# Side-chain choices in a minibinder for a clostridial NUDIX hydrolase

The target is a NUDIX hydrolase from Clostridia, or possibly one domain of it.

Target sequence: MIDKPFAGRVFTVEVHAVTLPDGQVSEREIVRHSGGACVLAIDADRRVAMVRQYRKALDRVMLEIPAGKLEPGEDPLDCARRELSEETGLTARCYQKLATLNPSPGYCSETLHLYLATDLTAGKAHLDQGEFLTCEWVPLDELLAMIDLDQIGDAKTLAALLTACRRIDQDPTLIRS

Starting minibinder, 77 residues: SDATFKELLEANPGADSAGQVALMQQRLIRLVRAGKDHSPEERQELRNILAFVKSQDAELFDGKKQLVINKIERMLA

Backbone model:
């Protein structure tokens, strides 16, 4: 049976009774989360659009790729486009699926859809006026150096950077240097 | 141009040990980014950074002190 001790704006907590393979009954504490999409947007100069997010659960600002929660019924690619635009003001003409992630499958249903976005366009007035000051353009090789020094702790950002690097190594024309 | 670790310290004379470690990490990212072909001056800087890291309390590195040491030693090898 399923007990629901908490239902919040972001997630619901469920407690399930499950029968194990040996016939014993156990409980599973489950966080239900609608999931999201995230996007690694990279330009022809190999610079990645990054954002800084305050994460209350860790009480710190983290350097991350753009991401957001799926709206009800929203296609993950549409979510990725929307979140890139909302957080950075960028649009991309090309999207490629990098991965589907389950960040914490031991207790959380969250699924994240990771995309590589290329052929970027930004509104000139937004960039000129600094309206997207939370967006930082960081060279890919600097992000990789940060990974080497364990300075990227956000799981979706690590996964996107590493999977994107594999795709670009396999097909360098994806970035159009 | 990228400031050396010494230049960063001189520009921040009031930095405490945690602040100095942060400045070291800022500079070290640039040196790692530059790849394996460091100038003689950059190699000396890496040796100075290594000595600095070894002299600092492990608590200032969030469990990553040995990782930083190992990375610098590999670049100097």
């Amino acid at each position: 049976m399923i007990d629901k001790p908490f239902a919040g704006r972001v997630f619901t907590v469920e407690v399930h009774a499950v029968t194990l393979p040996d016939g014993q009954v156990s409980e599973r504490e489950i966080v239900r989360h609608s999931g999201g999409a995230c996007v690694l947007a990279i330009d022809a100069d190999r610079r990645v659009a990054m954002v800084r997010q305050y994460r209350k659960a860790l009480d710190r600002v983290m350097l991350e790729i753009p991401a957001g929660k799926l709206e009800p019924g929203e296609d993950p690619l549409d979510c990725a486009r929307r979140e890139l635009s909302e957080e950075t003001g960028l649009t991309a003409r090309c999207y490629q699926k990098l991965a589907t992630l389950n960040p914490s499958p031991g207790y959380c249903s969250e699924t994240l859809h990771l995309y590589l976005a290329t052929d970027l366009t930004a509104g000139k007035a937004h960039l000129d006026q600094g309206e997207f000051l939370t967006c930082e353009w960081v060279p890919l090789d600097e992000l990789l150096a940060m990974i080497d020094l364990d300075q990227i702790g956000d799981a979706k950002t690590l996964a996107a950077l590493l999977t994107a690097c594999r795709r670009i190594d396999q097909d360098p024309t994806l970035i159009r240097s | 141009s990228d400031a050396t670790f010494k230049e960063l310290l001189e520009a921040n004379p009031g930095a405490d040990s945690a602040g100095q470690v942060a400045l070291m990490q800022q500079r070290l990212i640039r040196l790692v980014r530059a790849g394996k072909d460091h100038s003689p001056e950059e190699r000396q800087e890496l040796r100075n950074i290594l000595a600095f890291v070894k002299s600092q309390d492990a608590e200032l590195f969030d469990g990553k002190k040995q990782l930083v040491i190992n990375k610098i030693e590999r670049m100097l090898a």

The site is a target helix bearing Asp141, Glu142, Ala145, Met146, Asp148 and Leu149, followed by a loop with Asp150 and Gln151. The binder meets this mix of acidic and hydrophobic groups with helix 2, helix 4 and a loop.

All structures and effects on binding here are computed by a model, and none is measured. Each design makes one swap in the best design so far and is compared with it.

## Helix 2 and the target helix

The binder's Arg30 forms a salt bridge with the target's Glu142. What does R30K do?

Prediction: The design ranks higher, and the swap is kept. Lys30 makes the same bridge, while the binder's Lys64 loses its bridge to the target's Asp150. These contacts do not explain the gain.

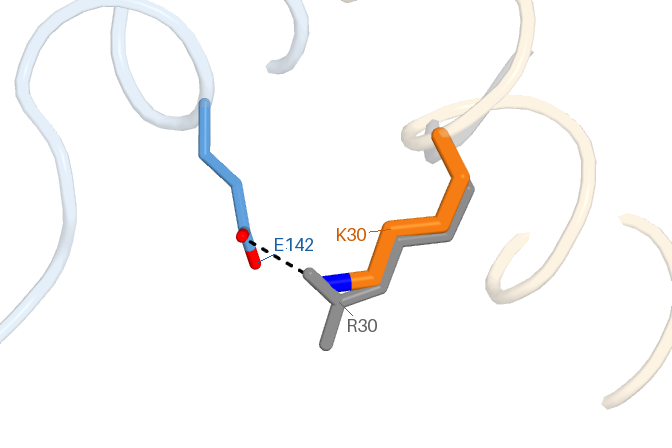
R30K beside Glu142, with the old side chain in gray, the new one in orange and the target in blue. Throughout, dashed lines are the polar contacts of just the one model drawn; the discussion ignores those that don't recur across predictions.

The binder's Arg33 lies against the target's Pro139, Asp141 and Glu142, forming salt bridges with both acids. How does R33A fare?

Prediction: This design is expected to be a much stronger binder, and Ala33 is carried forward. Alanine still touches both acids, without the bridges. Perhaps fitting a long side chain here costs more than the charge pairs return.

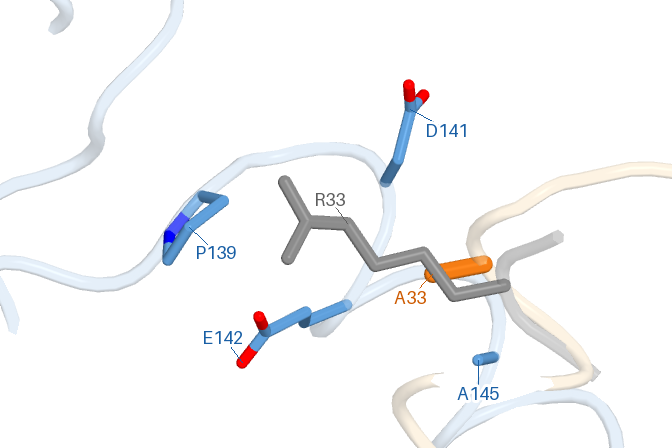
R33A among the target's Pro139, Asp141, Glu142 and Ala145.

Ile29 of the binder rests on the target's Glu142 and Met146. What follows from I29M?

Prediction: The design ranks far lower, so isoleucine stays. Met29 only grazes the target's Ala145, Met146 and Leu149, which suggests that the flexible chain fails to settle against this surface.

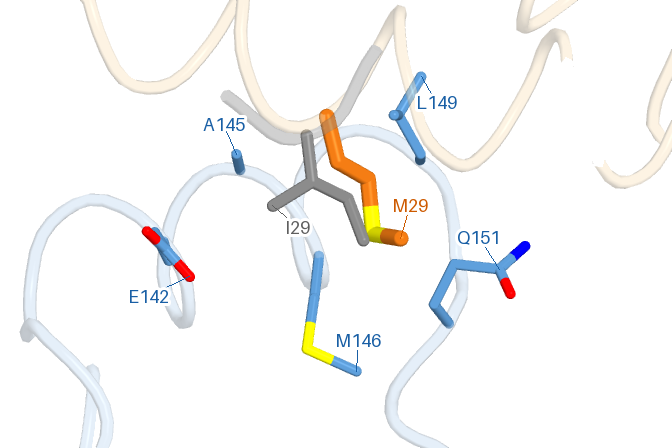
I29M with the target's Glu142, Ala145, Met146, Leu149 and Gln151.

The binder's Leu28 sits against the target's Leu149. Where does L28Q rank?

Prediction: It ranks far lower and is dropped. Gln28 still reaches Leu149, but a polar amide is probably a poor partner for a hydrocarbon side chain that offers it no hydrogen bonds.

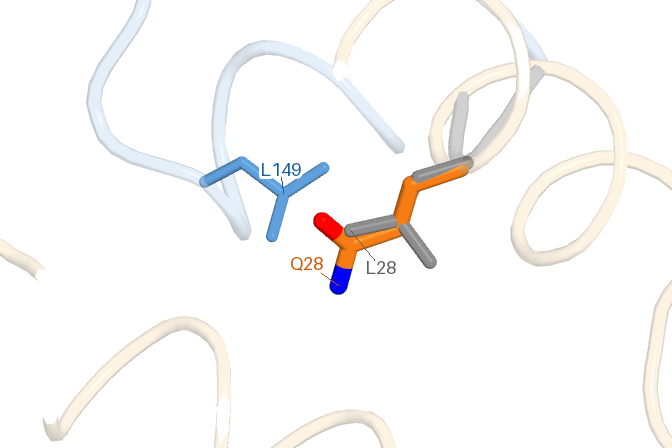
L28Q next to the target's Leu149.

Gln25 of the binder only brushes the target's Gln151. What happens with Q25Y?

Prediction: Predicted affinity increases, making this the best design so far. Tyr25 lies against the target's Leu149 and Gln151, and the binder's Lys64 regains its salt bridge. The broad ring likely covers surface that glutamine leaves open.

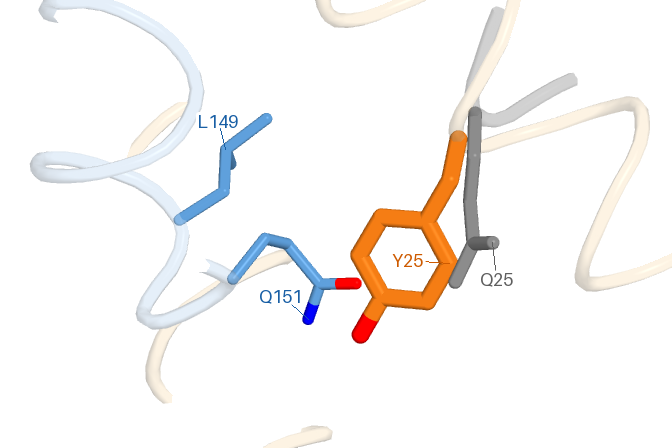
Q25Y beside the target's Leu149 and Gln151.

The binder's Ala33 touches the target's Asp141 and Glu142. What does A33L bring?

Prediction: A much weaker binder is expected, and alanine stays. Leu33 holds on to Asp141 but loses Glu142. As with arginine, the likely trouble is size.

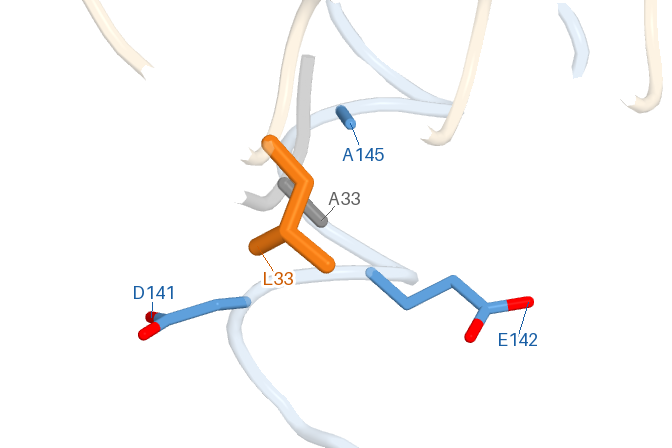
A33L near the target's Asp141, Glu142 and Ala145.

## Around the target's Leu149 and Asp150

In the binder's loop, Lys64 leans on the target's Asp150, pairs with its charge and hydrogen-bonds to its backbone. How does K64S compare?

Prediction: The ranking is about the same, and lysine is retained. Ser64 touches Asp150 and hydrogen-bonds to it, so a small hydroxyl can apparently stand in for the charged group.

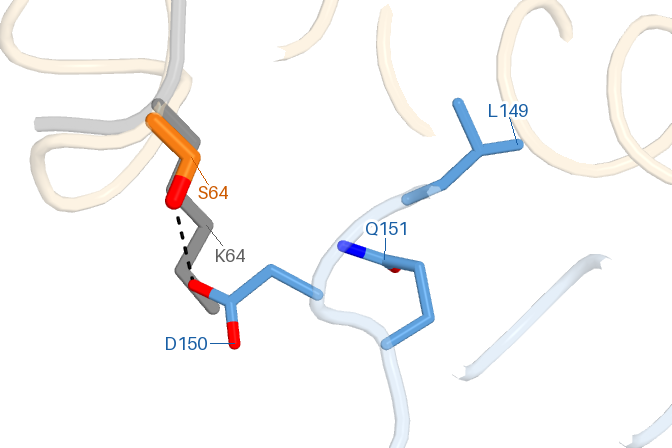
K64S with the target's Leu149, Asp150 and Gln151.

What if K64D reverses the charge of that lysine, the salt-bridge partner of the target's Asp150?

Prediction: Predicted affinity decreases, and the swap is set aside. Asp64 has only a backbone hydrogen bond to Asp150. Repulsion between the acids may outweigh gains elsewhere, including a salt bridge from the binder's Asp62 to the target's Arg60.

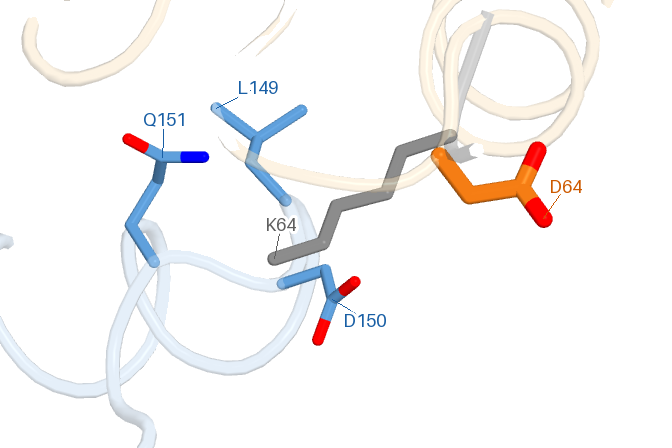
K64D facing the target's Leu149, Asp150 and Gln151.

Back on helix 2, the binder's Leu28 meets the target's Leu149. What is the effect of L28V?

Prediction: Predicted affinity hardly moves, and leucine remains. Val28 keeps the contact with Leu149. Taken with the glutamine result, this suggests that hydrophobic character matters more here than length.

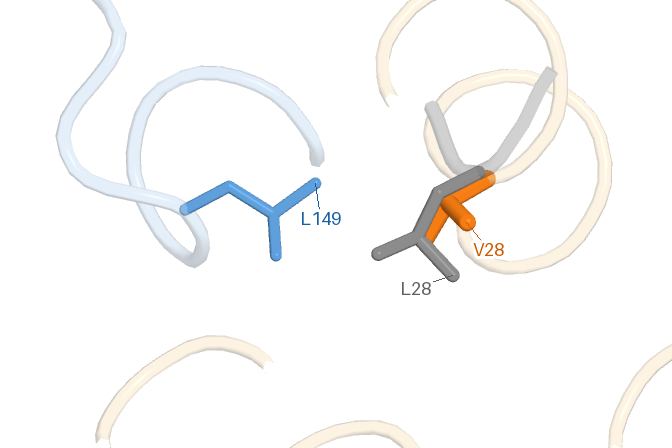
L28V beside the target's Leu149.

The binder's Lys64 engages both the side chain and the backbone of the target's Asp150. Where does K64H land?

Prediction: It ranks far lower and is discarded. His64 touches and hydrogen-bonds to Asp150 without a salt bridge. The binder's Asp62 now sits near that like-charged residue, and its Leu67 and Lys71 lose contact with the target's Leu149, so the cost may come from disturbing the neighbors.

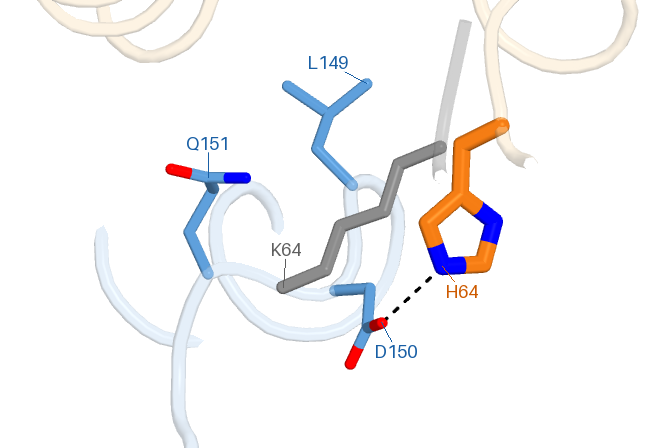
K64H near the target's Leu149, Asp150 and Gln151.

## Along the length of helix 2

The binder's Gly19 has no steady contact with the target. What comes of G19A?

Prediction: The design ranks about level, and glycine stays. Ala19 makes no lasting contact either. Alanine generally suits a helix better than glycine does, but no benefit shows here.

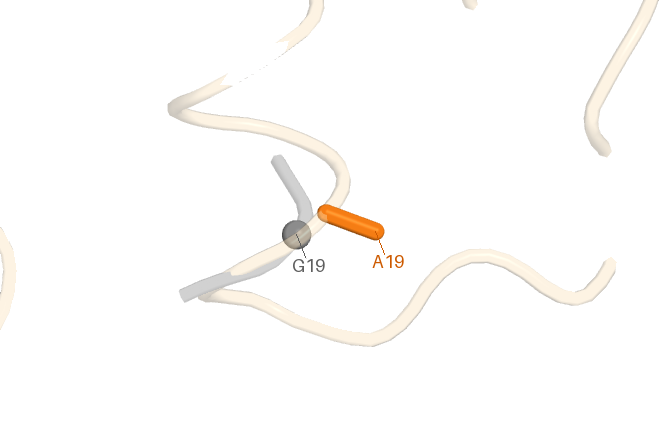
G19A, with no target residue close enough to be drawn.

Ala33 of the binder sits against the target's Asp141 and Glu142. How does A33Y turn out?

Prediction: Predicted affinity decreases sharply, so alanine is kept. Tyr33 touches the same two acids, and the contacts alone do not explain the drop. With arginine, leucine and tyrosine all far behind alanine, the position seems to favor a small residue.

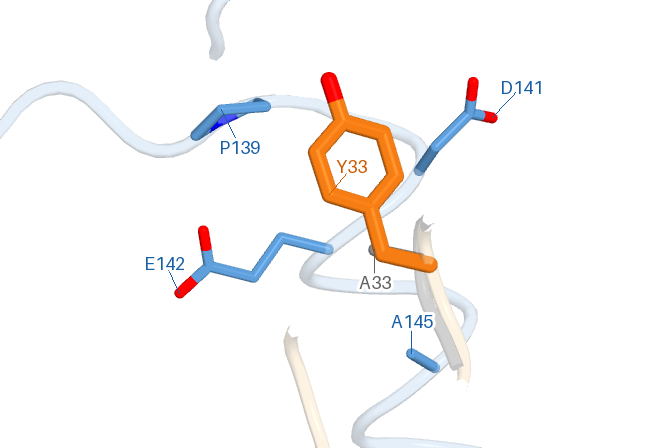
A33Y among the target's Pro139, Asp141, Glu142 and Ala145.

The binder's Ile29 contacts the target's Glu142 and Met146. What about I29Y?

Prediction: Binding is expected to be about as strong, and isoleucine remains. Tyr29 spreads over the target's Ala145, Met146, Leu149 and Gln151, hydrogen-bonding to the last. Unlike methionine it makes firm contacts, which may compensate for leaving Glu142.

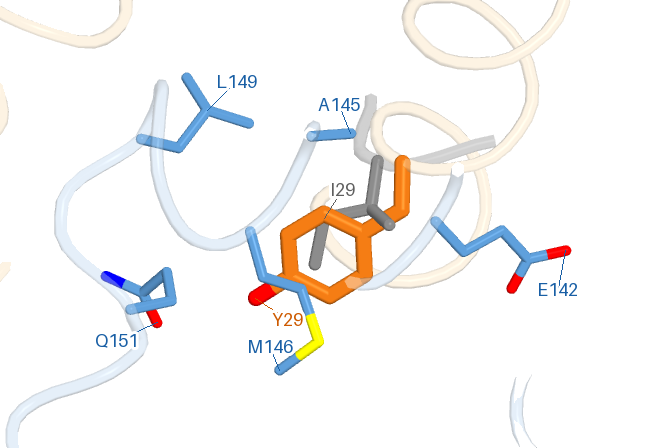
I29Y with the target's Glu142, Ala145, Met146, Leu149 and Gln151.

## Helix 4 and the adjoining loop

On the binder's helix 4, Leu67 rests against the target's Leu149. What does L67V do?

Prediction: The rank is essentially unchanged, and the swap is not adopted. Val67 still meets Leu149, so a shorter hydrophobic residue seems sufficient. Elsewhere the binder's Tyr25 gains a hydrogen bond to the target's Gln151, and Lys64 loses its salt bridge.

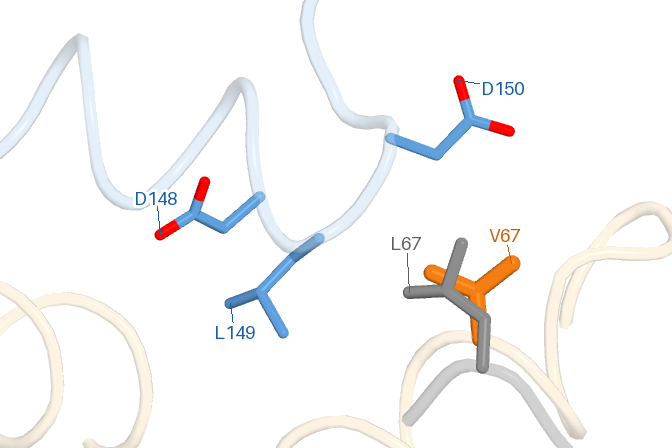
L67V beside the target's Asp148, Leu149 and Asp150.

And if L67I replaces that leucine, next to the target's Leu149, with its isomer?

Prediction: Predicted affinity again holds steady, and leucine stays. Ile67 touches the target's Leu149 and Asp150, while the binder's Lys64 loses its bridge. The branching of this side chain appears to matter little.

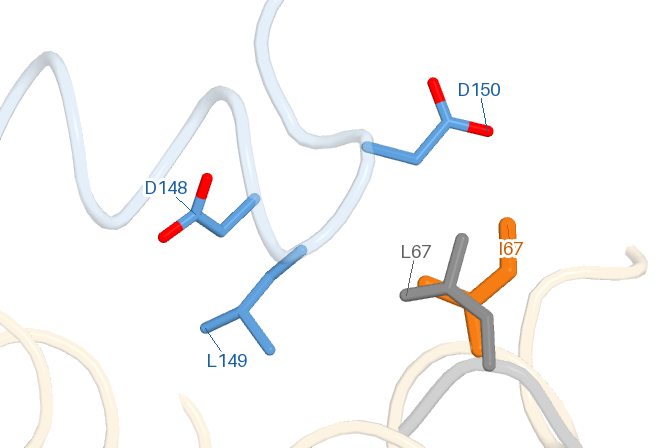
L67I with the target's Asp148, Leu149 and Asp150.

The binder's Val68 makes only glancing contact with the target's Leu149. How does V68Y fare?

Prediction: The design is expected to be a much weaker binder and is dropped. Tyr68 lies on Leu149 and hydrogen-bonds to its backbone and to the target's Gln151, but the binder's Lys71 comes off Leu149. The ring may crowd the interface more than its new bonds can offset.

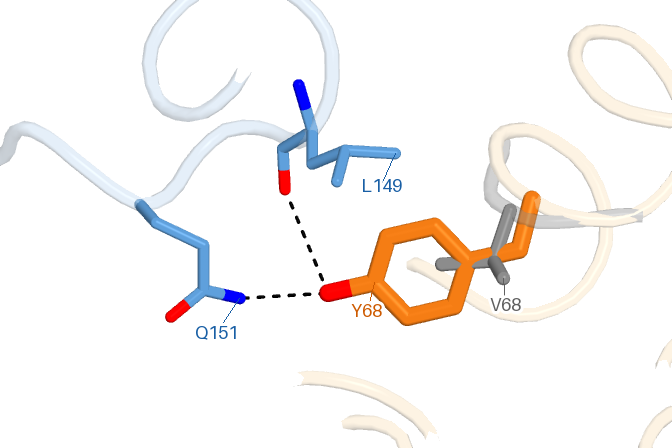
V68Y near the target's Leu149 and Gln151.

Consider again the binder's Leu67 and its contact with the target's Leu149. What follows from L67W?

Prediction: The design ranks lower, so leucine is retained. Trp67 touches the target's Leu149 and Asp150 and hydrogen-bonds to the backbone of Asp148. Since valine and isoleucine are tolerated, the indole is probably too bulky.

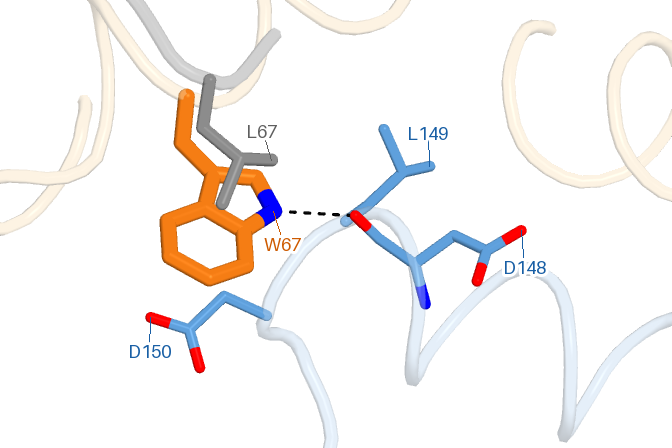
L67W beside the target's Asp148, Leu149 and Asp150.

Lys64 in the binder's loop holds the target's Asp150 by a salt bridge and a hydrogen bond to its backbone. What happens with K64Q?

Prediction: A weaker binder is expected, and lysine stays. Gln64 touches and hydrogen-bonds to Asp150, while the binder's Lys71 no longer rests against the target's Asp148. Serine also lacks the charge and does no harm, so the difference may lie in how glutamine fits.

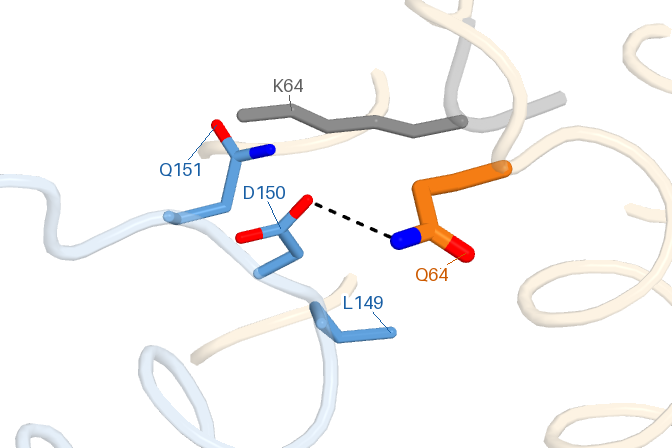
K64Q with the target's Leu149, Asp150 and Gln151.

## The whole interface

The best design overall carries Q25Y, R30K and R33A. It ranks far higher than the start, and its interface is predicted with confidence.

Final sequence: SDATFKELLEANPGADSAGQVALMYQRLIKLVAAGKDHSPEERQELRNILAFVKSQDAELFDGKKQLVINKIERMLA

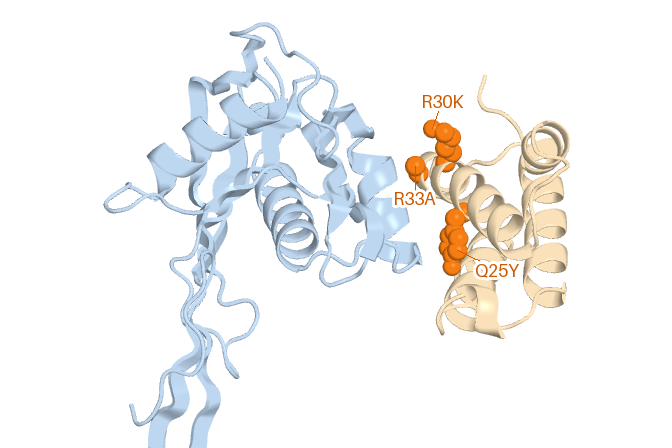
The final complex, with the target in pale blue, the binder in pale orange and the side chains that differ from the start as orange spheres.

The predictions favor a binder that surrounds the target's Leu149. Tyrosine suits binder position 25, and modest aliphatic residues suit 28 (leucine or valine) and 67 (leucine, valine or isoleucine). At 29, either isoleucine or tyrosine provides firm contact with the target's Met146.

Facing the target's acids, the favored binder has alanine at 33, lysine at 30 for Glu142, and lysine or serine at 64 for Asp150. Its Val32 touches the target's Ala145 and its Lys71 pairs with Asp148, though neither position is varied here.

The predictions argue against large residues at binder position 33, glutamine at 28, methionine at 29, tryptophan at 67, tyrosine at 68, and aspartate, histidine or glutamine at 64. On this surface, a side chain's fit appears to count for more than added salt bridges or hydrogen bonds.